The chemical problem at this site was how to grip a surface of mixed character: a helix carrying acidic and other polar side chains, next to strands bearing aromatic rings. Polar groups need partners to replace the water they lose on binding, while rings call for a close nonpolar fit. The target was 7,8-dihydroneopterin aldolase from Barnesiella, and the binder was a nanobody. All structures and binding changes here were computed, and none was measured.

Target sequence: MRTSIHIGALRFYAHHGVLPQEQKVGNYFKVETTLYTDFSRALVTDELTDTLNYAEVCQIISDEMAIPSRLLEHVAGRIINSLRSHYPQITGGRLIVTKEKPPIPGDIRDVSVIVEW

Starting nanobody: QLQLVESGGGLVQAGGSMRLSCAASGTIIGYRMGWHRQAPGKQRELVARIGSVRTYYDDSVKGRFTISRDNTKNTVYLQMNSLKVEDTAVYYCAANSFLRVTPPDYFDYWGQGTQVTVSS

Co-folded model of the target and the binder:
């Protein structure tokens, strides 16, 4: 049996970007993630201590989104490192960081970076 | 509604230390907490911010001030070392819920402030 927790897209206002106007004004971003962790015991015990607390995961993601990075890749790396450091029981995952309405010529709705580990 | 009360301010000589406390009326779990200051004639400025695991410091206080939180006591602290005359200000505790989609430096809840005076 393999178990995971999926957190659907969380929306943030943040200041990630390489352009000075992005860094000053900010933009909307989304973070979506699937985290592999063995919570098979919680299927039986119904104990919070036997699973990954996804409310805490969301708070950690929010912490990293509040600190500006130039690159989406860098903020994704900080999120992954922070989650793995706080929750050693995370064995792998998939993280998607999306910038909405990026300041790029053309009609681009958003841009995402995706990291799987 | 979260209520915040600061304490620990007062008069201190330059080079000295002081610890501010902020007692919350309820749980601070799920809140980003911060300390701001306002010197006479200046705009209120962020001094330090603490989330669940991350801290942020203004460059003017980095290395001298430490923000911390005790979620069991619903209290936030600001340890201020190597105080300078320019640190003289009213210091405010502030909070914002992680559930709000707001800029990182936006805070909904504010204390009434505590005066810190650094004398030469």
């Amino acid at each position: 049996m393999r178990t995971s927790i999926h957190i659907g897209a969380l929306r943030f206002y943040a200041h990630h970007g390489v352009l000075p106007q992005e860094q000053k004004v900010g933009n909307y971003f989304k973070v979506e993630t699937t985290l592999y962790t063995d919570f098979s015991r919680a299927l039986v015990t119904d104990e919070l201590t036997d699973t990954l607390n996804y409310a805490e995961v969301c708070q950690i993601i929010s912490d990293e989104m509040a600190i500006p990075s130039r690159l989406l890749e860098h903020v994704a790396g900080r999120i992954i490192n922070s989650l793995r450091s706080h929750y050693p029981q995370i064995t792998g995952g998939r993280l998607i960081v999306t910038k909405e309405k990026p300041p790029i010529p053309g009609d681009i709705r958003d841009v995402s970076v995706i990291v799987e580990w | 509604q979260l209520q915040l009360v600061e304490s620990g301010g007062g008069l201190v000589q330059a080079g000295g230390s002081m610890r501010l406390s902020c007692a919350a009326s309820g749980t601070i779990i799920g809140y980003r907490m911060g300390w701001h200051r306002q010197a006479p004639g200046k705009q209120r400025e962020l001094v330090a911010r603490i989330g669940s695991v991350r801290t942020y410091y203004d460059d003017s206080v980095k290395g001298r001030f430490t923000i911390s939180r005790d979620n069991t006591k619903n209290t936030v602290y600001l340890q201020m070392n190597s105080l300078k005359v320019e640190d003289t200000a009213v210091y405010y505790c502030a909070a914002n819920s992680f559930l709000r989609v707001t800029p990182p430096d936006y805070f909904d809840y504010w204390g009434q402030g505590t005066q810190v005076t650094v004398s030469s």

Numbering runs sequentially along each chain, without an antibody scheme. At the start, the nanobody's CDR2 residues Ser52, Val53 and Arg54 made backbone hydrogen bonds to target Asp63, and Arg32 of CDR1 hydrogen-bonded to target Ser62. In CDR3, Val101 lay against target Arg11, Phe12 and Tyr28.

The first design, G51L in CDR2, gave a large predicted loss. Binder Gly51 had only grazed target Asp63, and with leucine the nanobody could not be placed reliably. Glycine fits tight spaces and unusual backbone angles, so leucine may have crowded the site or distorted the neighbouring stretch that bonded to Asp63.

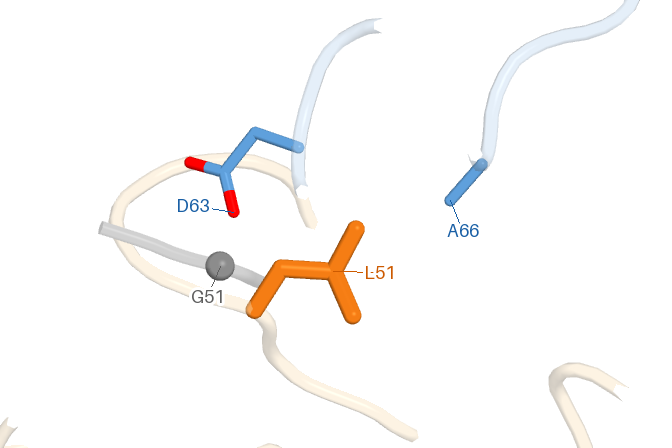
G51L with target Asp63 and Ala66, showing the old side chain in gray, the new one in orange and target residues in blue. These views use one predicted model apiece and draw its polar contacts as dashes; a bond that most other predictions lack is treated as absent in the text.

With T102N in CDR3, predicted affinity fell below that of the start. Binder Thr102 had made only glancing contact with target Tyr13, and the variant's position was uncertain. So faint a contact explained little, though the branched threonine may have helped shape the loop.

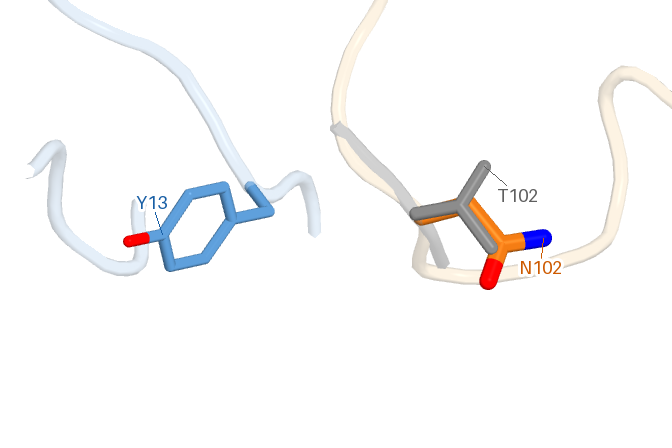
T102N with target Tyr13.

F98A, also in CDR3, was predicted to improve binding, and this design became the current lead. The phenyl ring had rested on target Gln59 and Ser62. Alanine gave up that packing but made a backbone hydrogen bond to Ser62, while binder Leu99 gained contact with target Cys58. Removing the ring probably let the loop settle against the helix.

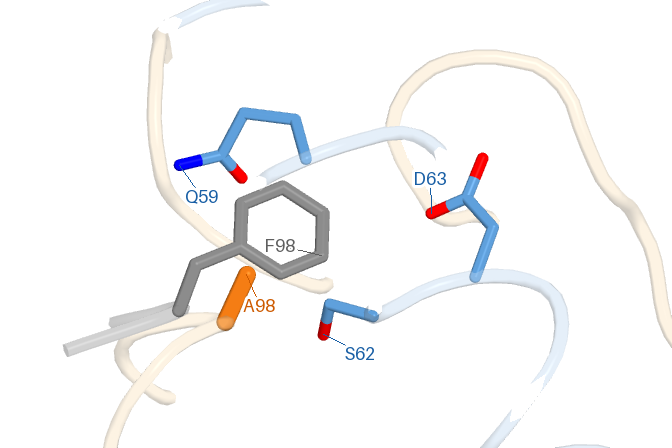
F98A with target Gln59, Ser62 and Asp63.

G51L was then made on the F98A lead, and the design was far less likely to bind, by the model. Glycine's faint touch on target Asp63 again gave way to an unresolved complex. The smaller residue in CDR3 had evidently done nothing to accommodate leucine in CDR2.

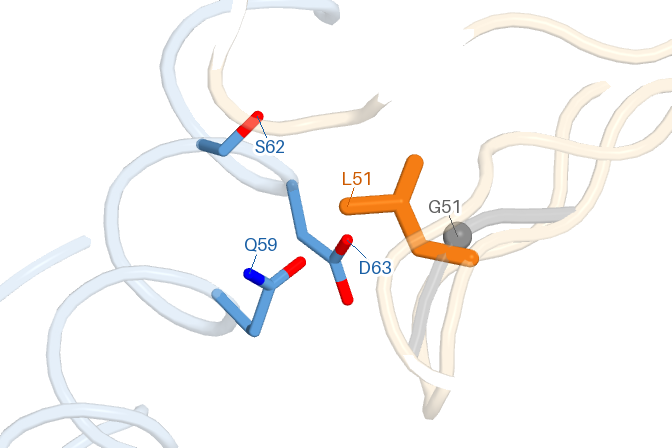
G51L laid onto the earlier design's pose, with target Gln59, Ser62 and Asp63.

L99W in CDR3 sent predicted affinity far below the current lead's. Binder Leu99 had nestled against target Phe12 and Cys58, a nonpolar patch well suited to an aliphatic side chain. No dependable arrangement emerged for tryptophan. Its rigid indole is hydrophobic too, but was probably too large for the space.

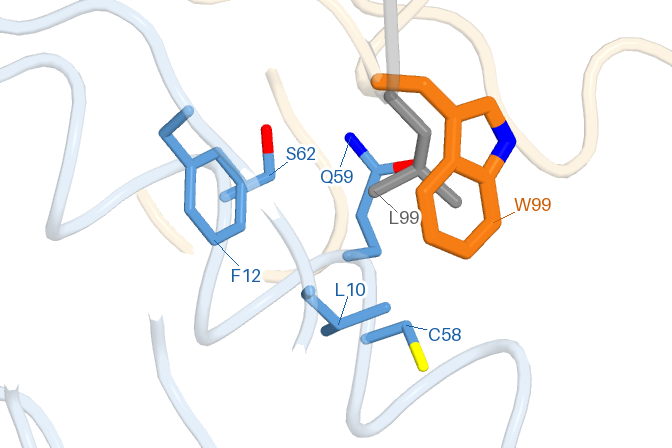
L99W with target Leu10, Phe12, Cys58, Gln59 and Ser62.

The CDR2 pair G51L+V53I was predicted to impair binding severely. In the current lead, binder Gly51 skimmed target Asp63, while Val53 bonded to that aspartate through its backbone and leaned on target His86. The variant had no trustworthy placement. Because G51L alone had already caused a large predicted loss, this said little about isoleucine.

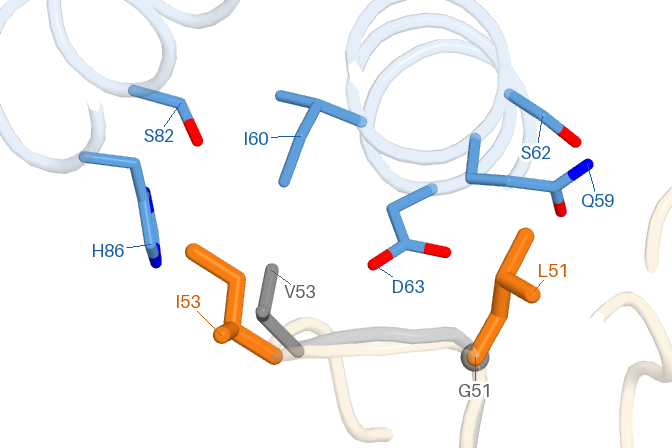
G51L+V53I laid onto the earlier design's pose, with target residues including Ile60, Asp63 and His86.

G51L+T102I, spanning CDR2 and CDR3, produced a large predicted loss. The original residues had lightly brushed target Asp63 and Tyr13, respectively, and the new contacts could not be established. Isoleucine keeps threonine's branching without its hydroxyl, but Leu51 obscured whether that mattered.

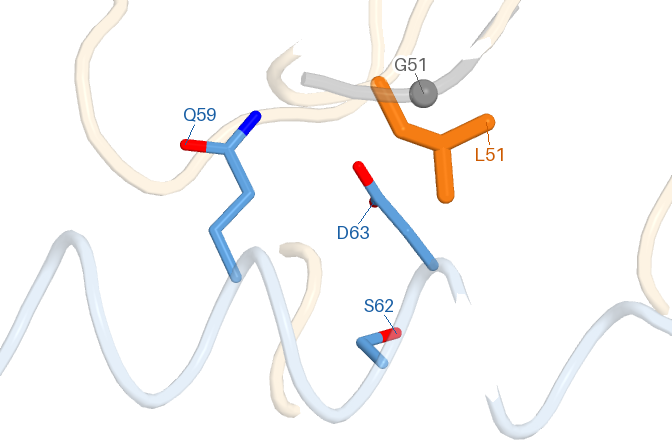
The G51L change of G51L+T102I, with target Gln59, Ser62 and Asp63.

For G51L+F107Y, predicted affinity fell steeply. Binder Phe107 in CDR3 had no lasting contact with the target, and the variant found no clear binding position. Leucine was the likely cause, leaving the effect of tyrosine's added hydroxyl unknown.

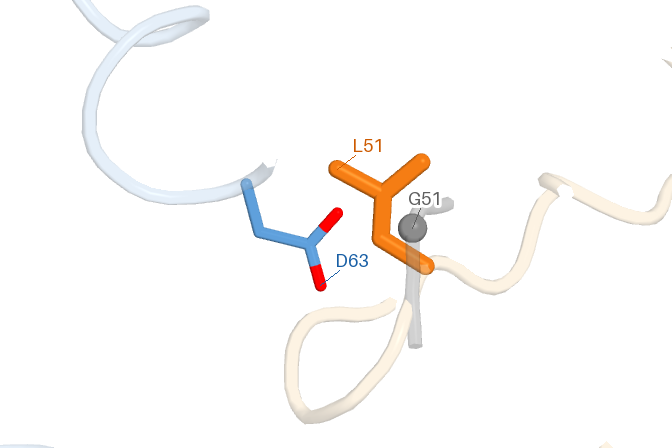
The G51L change of G51L+F107Y, with target Asp63.

G51L+S97Y left the nanobody much less likely to bind than the current lead, by the model. Binder Ser97 in CDR3 had not consistently reached the target, and the new complex was too uncertain to interpret. Here too, Leu51 could have masked any effect of its companion.

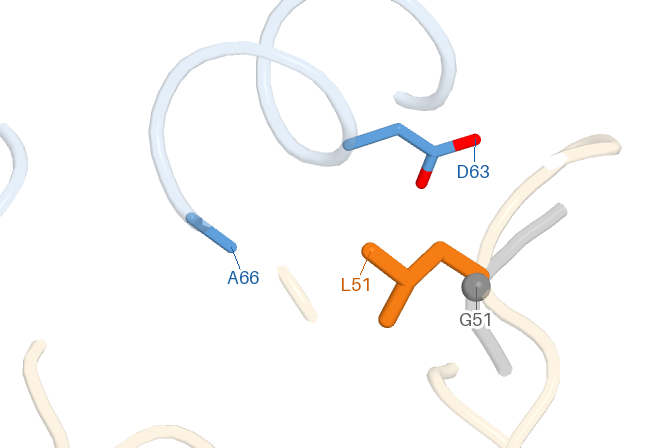
The G51L change of G51L+S97Y, with target Asp63 and Ala66.

R49G in CDR2 brought a large predicted loss. Binder Arg49 had hydrogen-bonded to the backbone of target Ala66, and without it the nanobody had no well-defined placement. Glycine has no side chain to reach that far, and it may also have loosened the base of the loop.

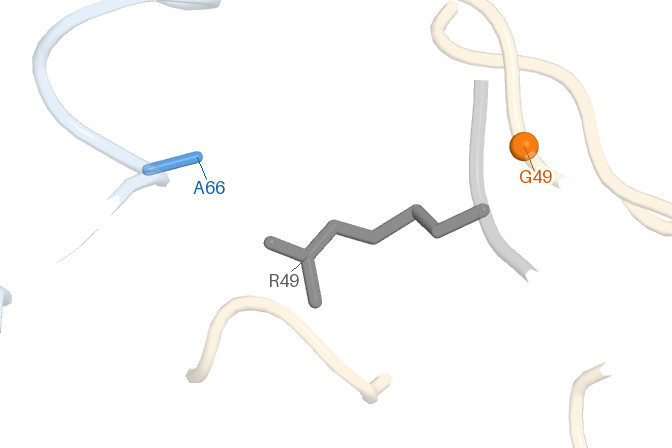
R49G with target Ala66.

The CDR3 changes A98T+P103T were predicted to impair binding greatly. Binder Ala98 had supplied the backbone bond to target Ser62, and Pro103 had lain against target Tyr13, a common pairing of proline with an aromatic ring. The variant yielded no reliable contacts. Crowding at 98, loss of proline's packing and stiffness at 103, or both could have been responsible.

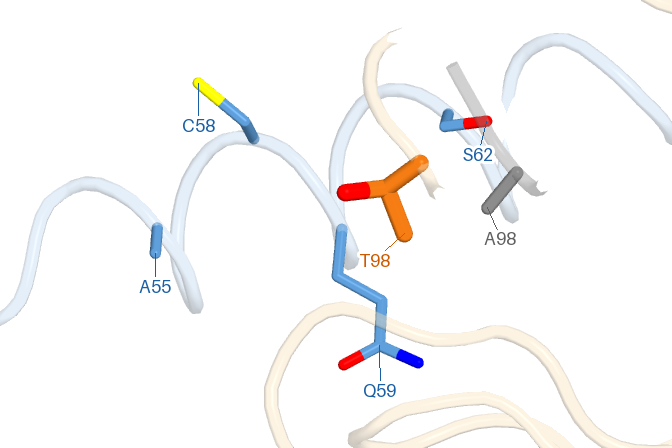
The A98T change of A98T+P103T, with target Ala55, Cys58, Gln59 and Ser62.

With R54E+P104R, predicted affinity fell sharply. Besides its backbone bond, binder Arg54 in CDR2 had stretched along target Asp63, Glu64 and Ile67 and formed a salt bridge with Glu64, despite lying near the like-charged target Arg78. Binder Pro104 in CDR3 had sat on target Ala66. The variant could not be positioned with confidence. Glutamate was plausibly repelled by the acidic helix, but the two changes could not be separated.

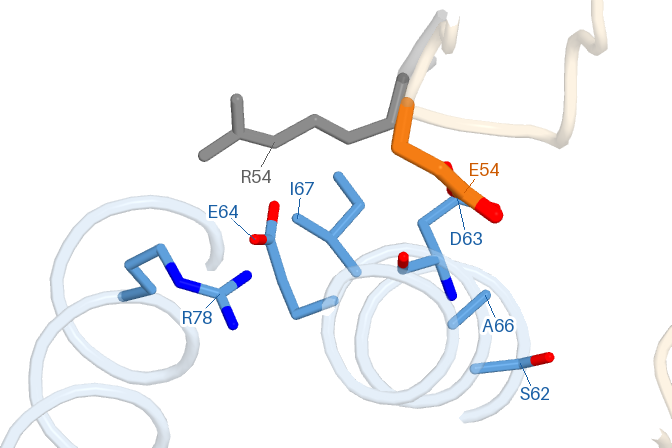
The R54E change of R54E+P104R laid onto the earlier design's pose, with target residues including Asp63, Glu64, Ile67 and Arg78.

P104G alone gave a large predicted loss. It removed the ring that had met target Ala66, and no convincing complex remained. Proline restricts the backbone whereas glycine frees it, so both packing and loop shape may have suffered.

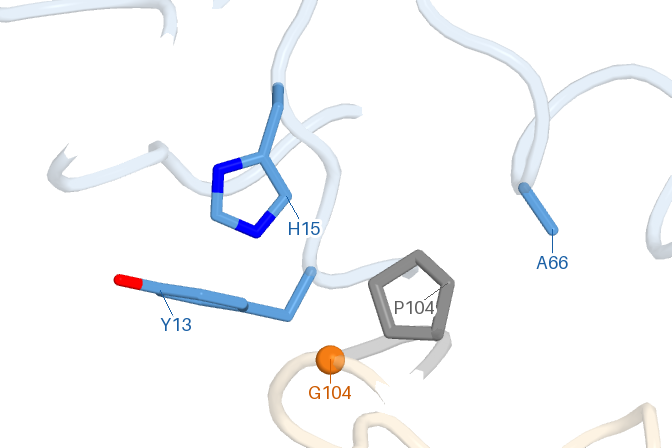
P104G with target Tyr13, His15 and Ala66.

V53I+D108E made the nanobody more likely to bind, by the model, and both changes joined F98A in the current lead. Binder Ile53 kept the backbone bond to target Asp63 and lay against target Ile60, whereas valine had leaned on His86. Position 108 in CDR3 had no stable target contact with either acid. Isoleucine's longer nonpolar reach was a plausible explanation, but neither change was tested alone.

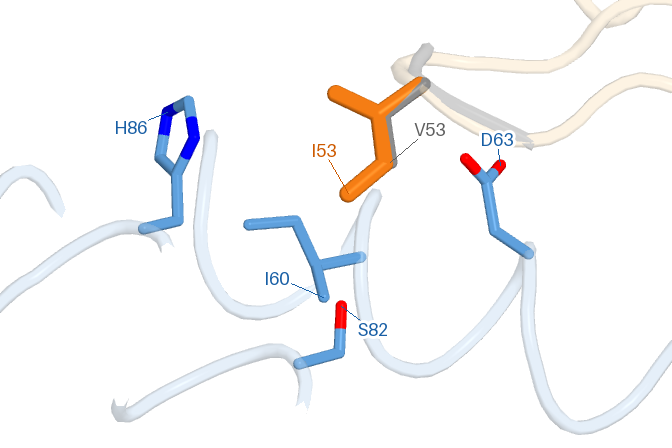
The V53I change of V53I+D108E, with target Ile60, Asp63, Ser82 and His86.

When S97Y was added, predicted affinity rose, and this design became the current lead. Neither serine nor tyrosine held a steady contact with the target, although binder Ile53 gained packing against target Asp63. The effect was presumably indirect, perhaps through the shape of CDR3. This same change had been part of a large predicted loss alongside G51L, which showed how a pair can hide a useful member.

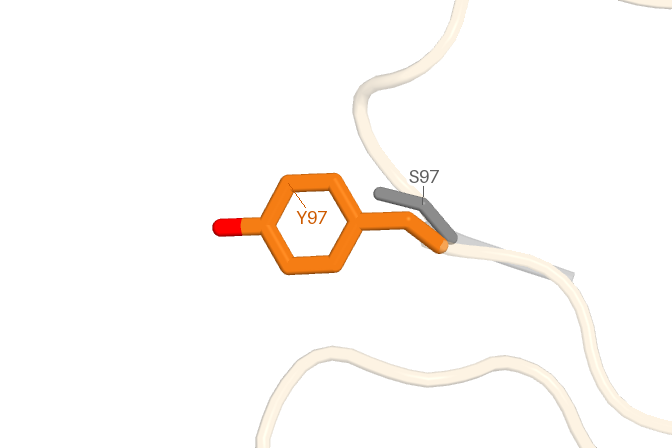
S97Y, with no target residue close enough to be drawn.

I53Y left predicted binding about level, so the current lead kept isoleucine. Tyrosine preserved the backbone bond to target Asp63 and the contacts with Ile60 and His86, both of which isoleucine now reached, but lost the packing against Asp63. Binder Ser52 switched from resting against target Gln59 to hydrogen-bonding with it. There seemed to be room for a ring, with the small exchanges roughly cancelling.

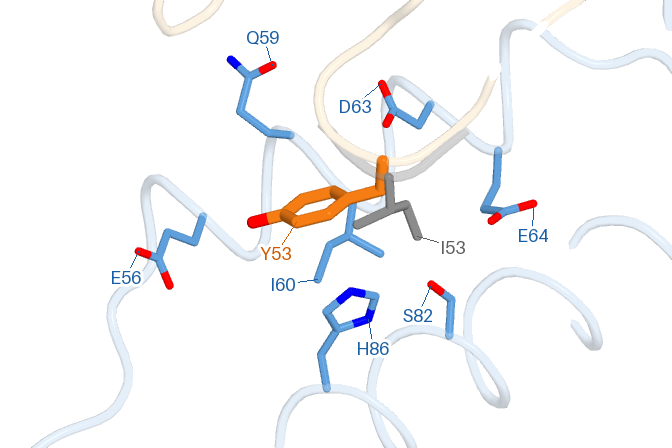
I53Y with target residues including Gln59, Ile60, Asp63 and His86.

G30A+P104S was predicted to impair binding heavily. In CDR1, binder residue 30 only brushed target Gln59, before and after. Binder Pro104 had covered target His15 and Ala66 in the current lead, and serine retained only Ala66. Together with P104G, this pointed to the loss of proline, although a contribution from Ala30 could not be excluded.

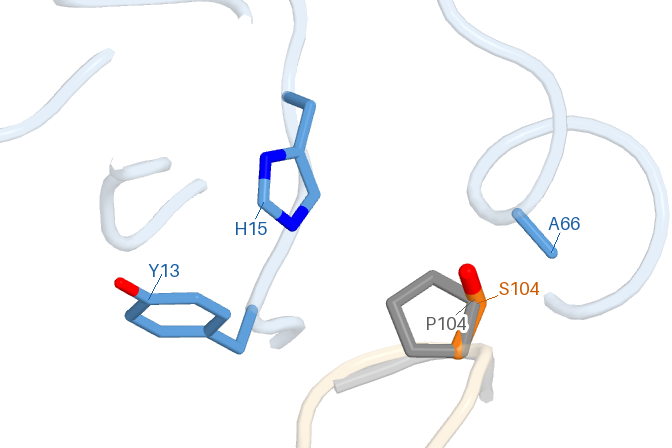
The P104S change of G30A+P104S, with target Tyr13, His15 and Ala66.

A98S made no appreciable difference to predicted affinity and was not carried forward. Binder Ser98 formed the same backbone bond to target Ser62 as alanine had. That bond needs no particular side-chain chemistry, which may be why another small residue served about equally well.

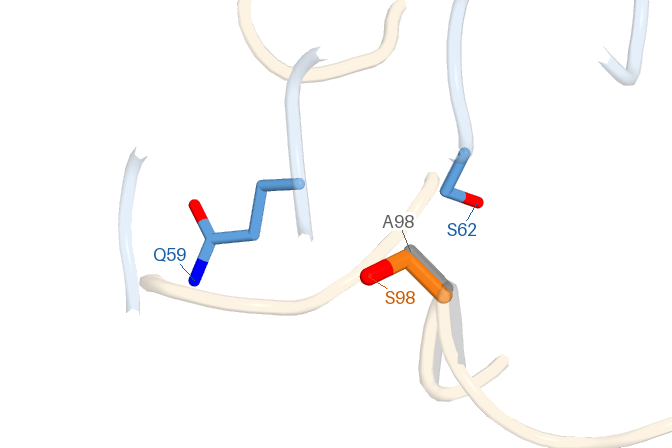
A98S with target Gln59 and Ser62.

The best design overall was V53I+S97Y+F98A+D108E, with a large predicted gain over the start and a confidently modelled interface.

Final nanobody: QLQLVESGGGLVQAGGSMRLSCAASGTIIGYRMGWHRQAPGKQRELVARIGSIRTYYDDSVKGRFTISRDNTKNTVYLQMNSLKVEDTAVYYCAANYALRVTPPDYFEYWGQGTQVTVSS

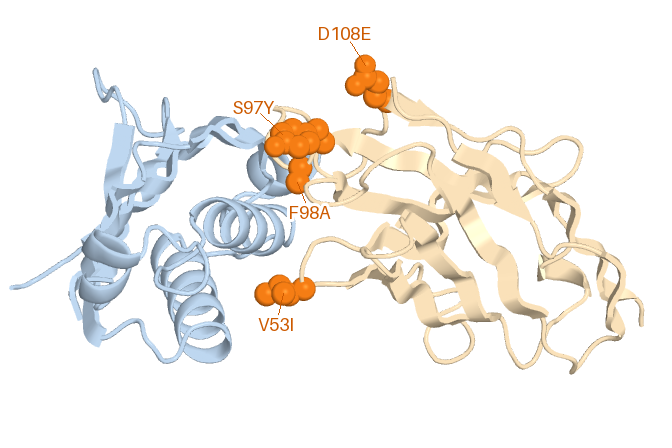
The whole final complex, with the target in pale blue, the binder in pale orange and side chains that differ from the start as orange spheres.

Along the target helix, the predictions favored backbone hydrogen bonds from binder residues 52 to 54 to target Asp63, and from binder residue 98 to target Ser62. Position 98 did best with a small residue, alanine or serine, while 53 accepted isoleucine or tyrosine against target Ile60 and His86. The best design also kept binder Arg32, Arg49 and Arg54 as polar partners for target Ser62, the Ala66 backbone and Glu64, respectively, though only Arg49 was tested alone.

Toward the aromatic strands, the predictions favored a compact nonpolar CDR3, with binder Leu99 on target Phe12 and Cys58, Val101 on target Arg11, Phe12 and Tyr28, Pro103 on target Tyr13, and Pro104 on target His15 and Ala66. Binder Gly51, Tyr97 and Thr102 were preferred despite making little or no contact. The changes to avoid, by the model, were leucine at 51, aromatic bulk at 98 or 99, asparagine at 102, and removal of Arg49 or Pro104. An acid at 54 and threonine at 98 or 103 were also suspect, on the weaker evidence of paired changes.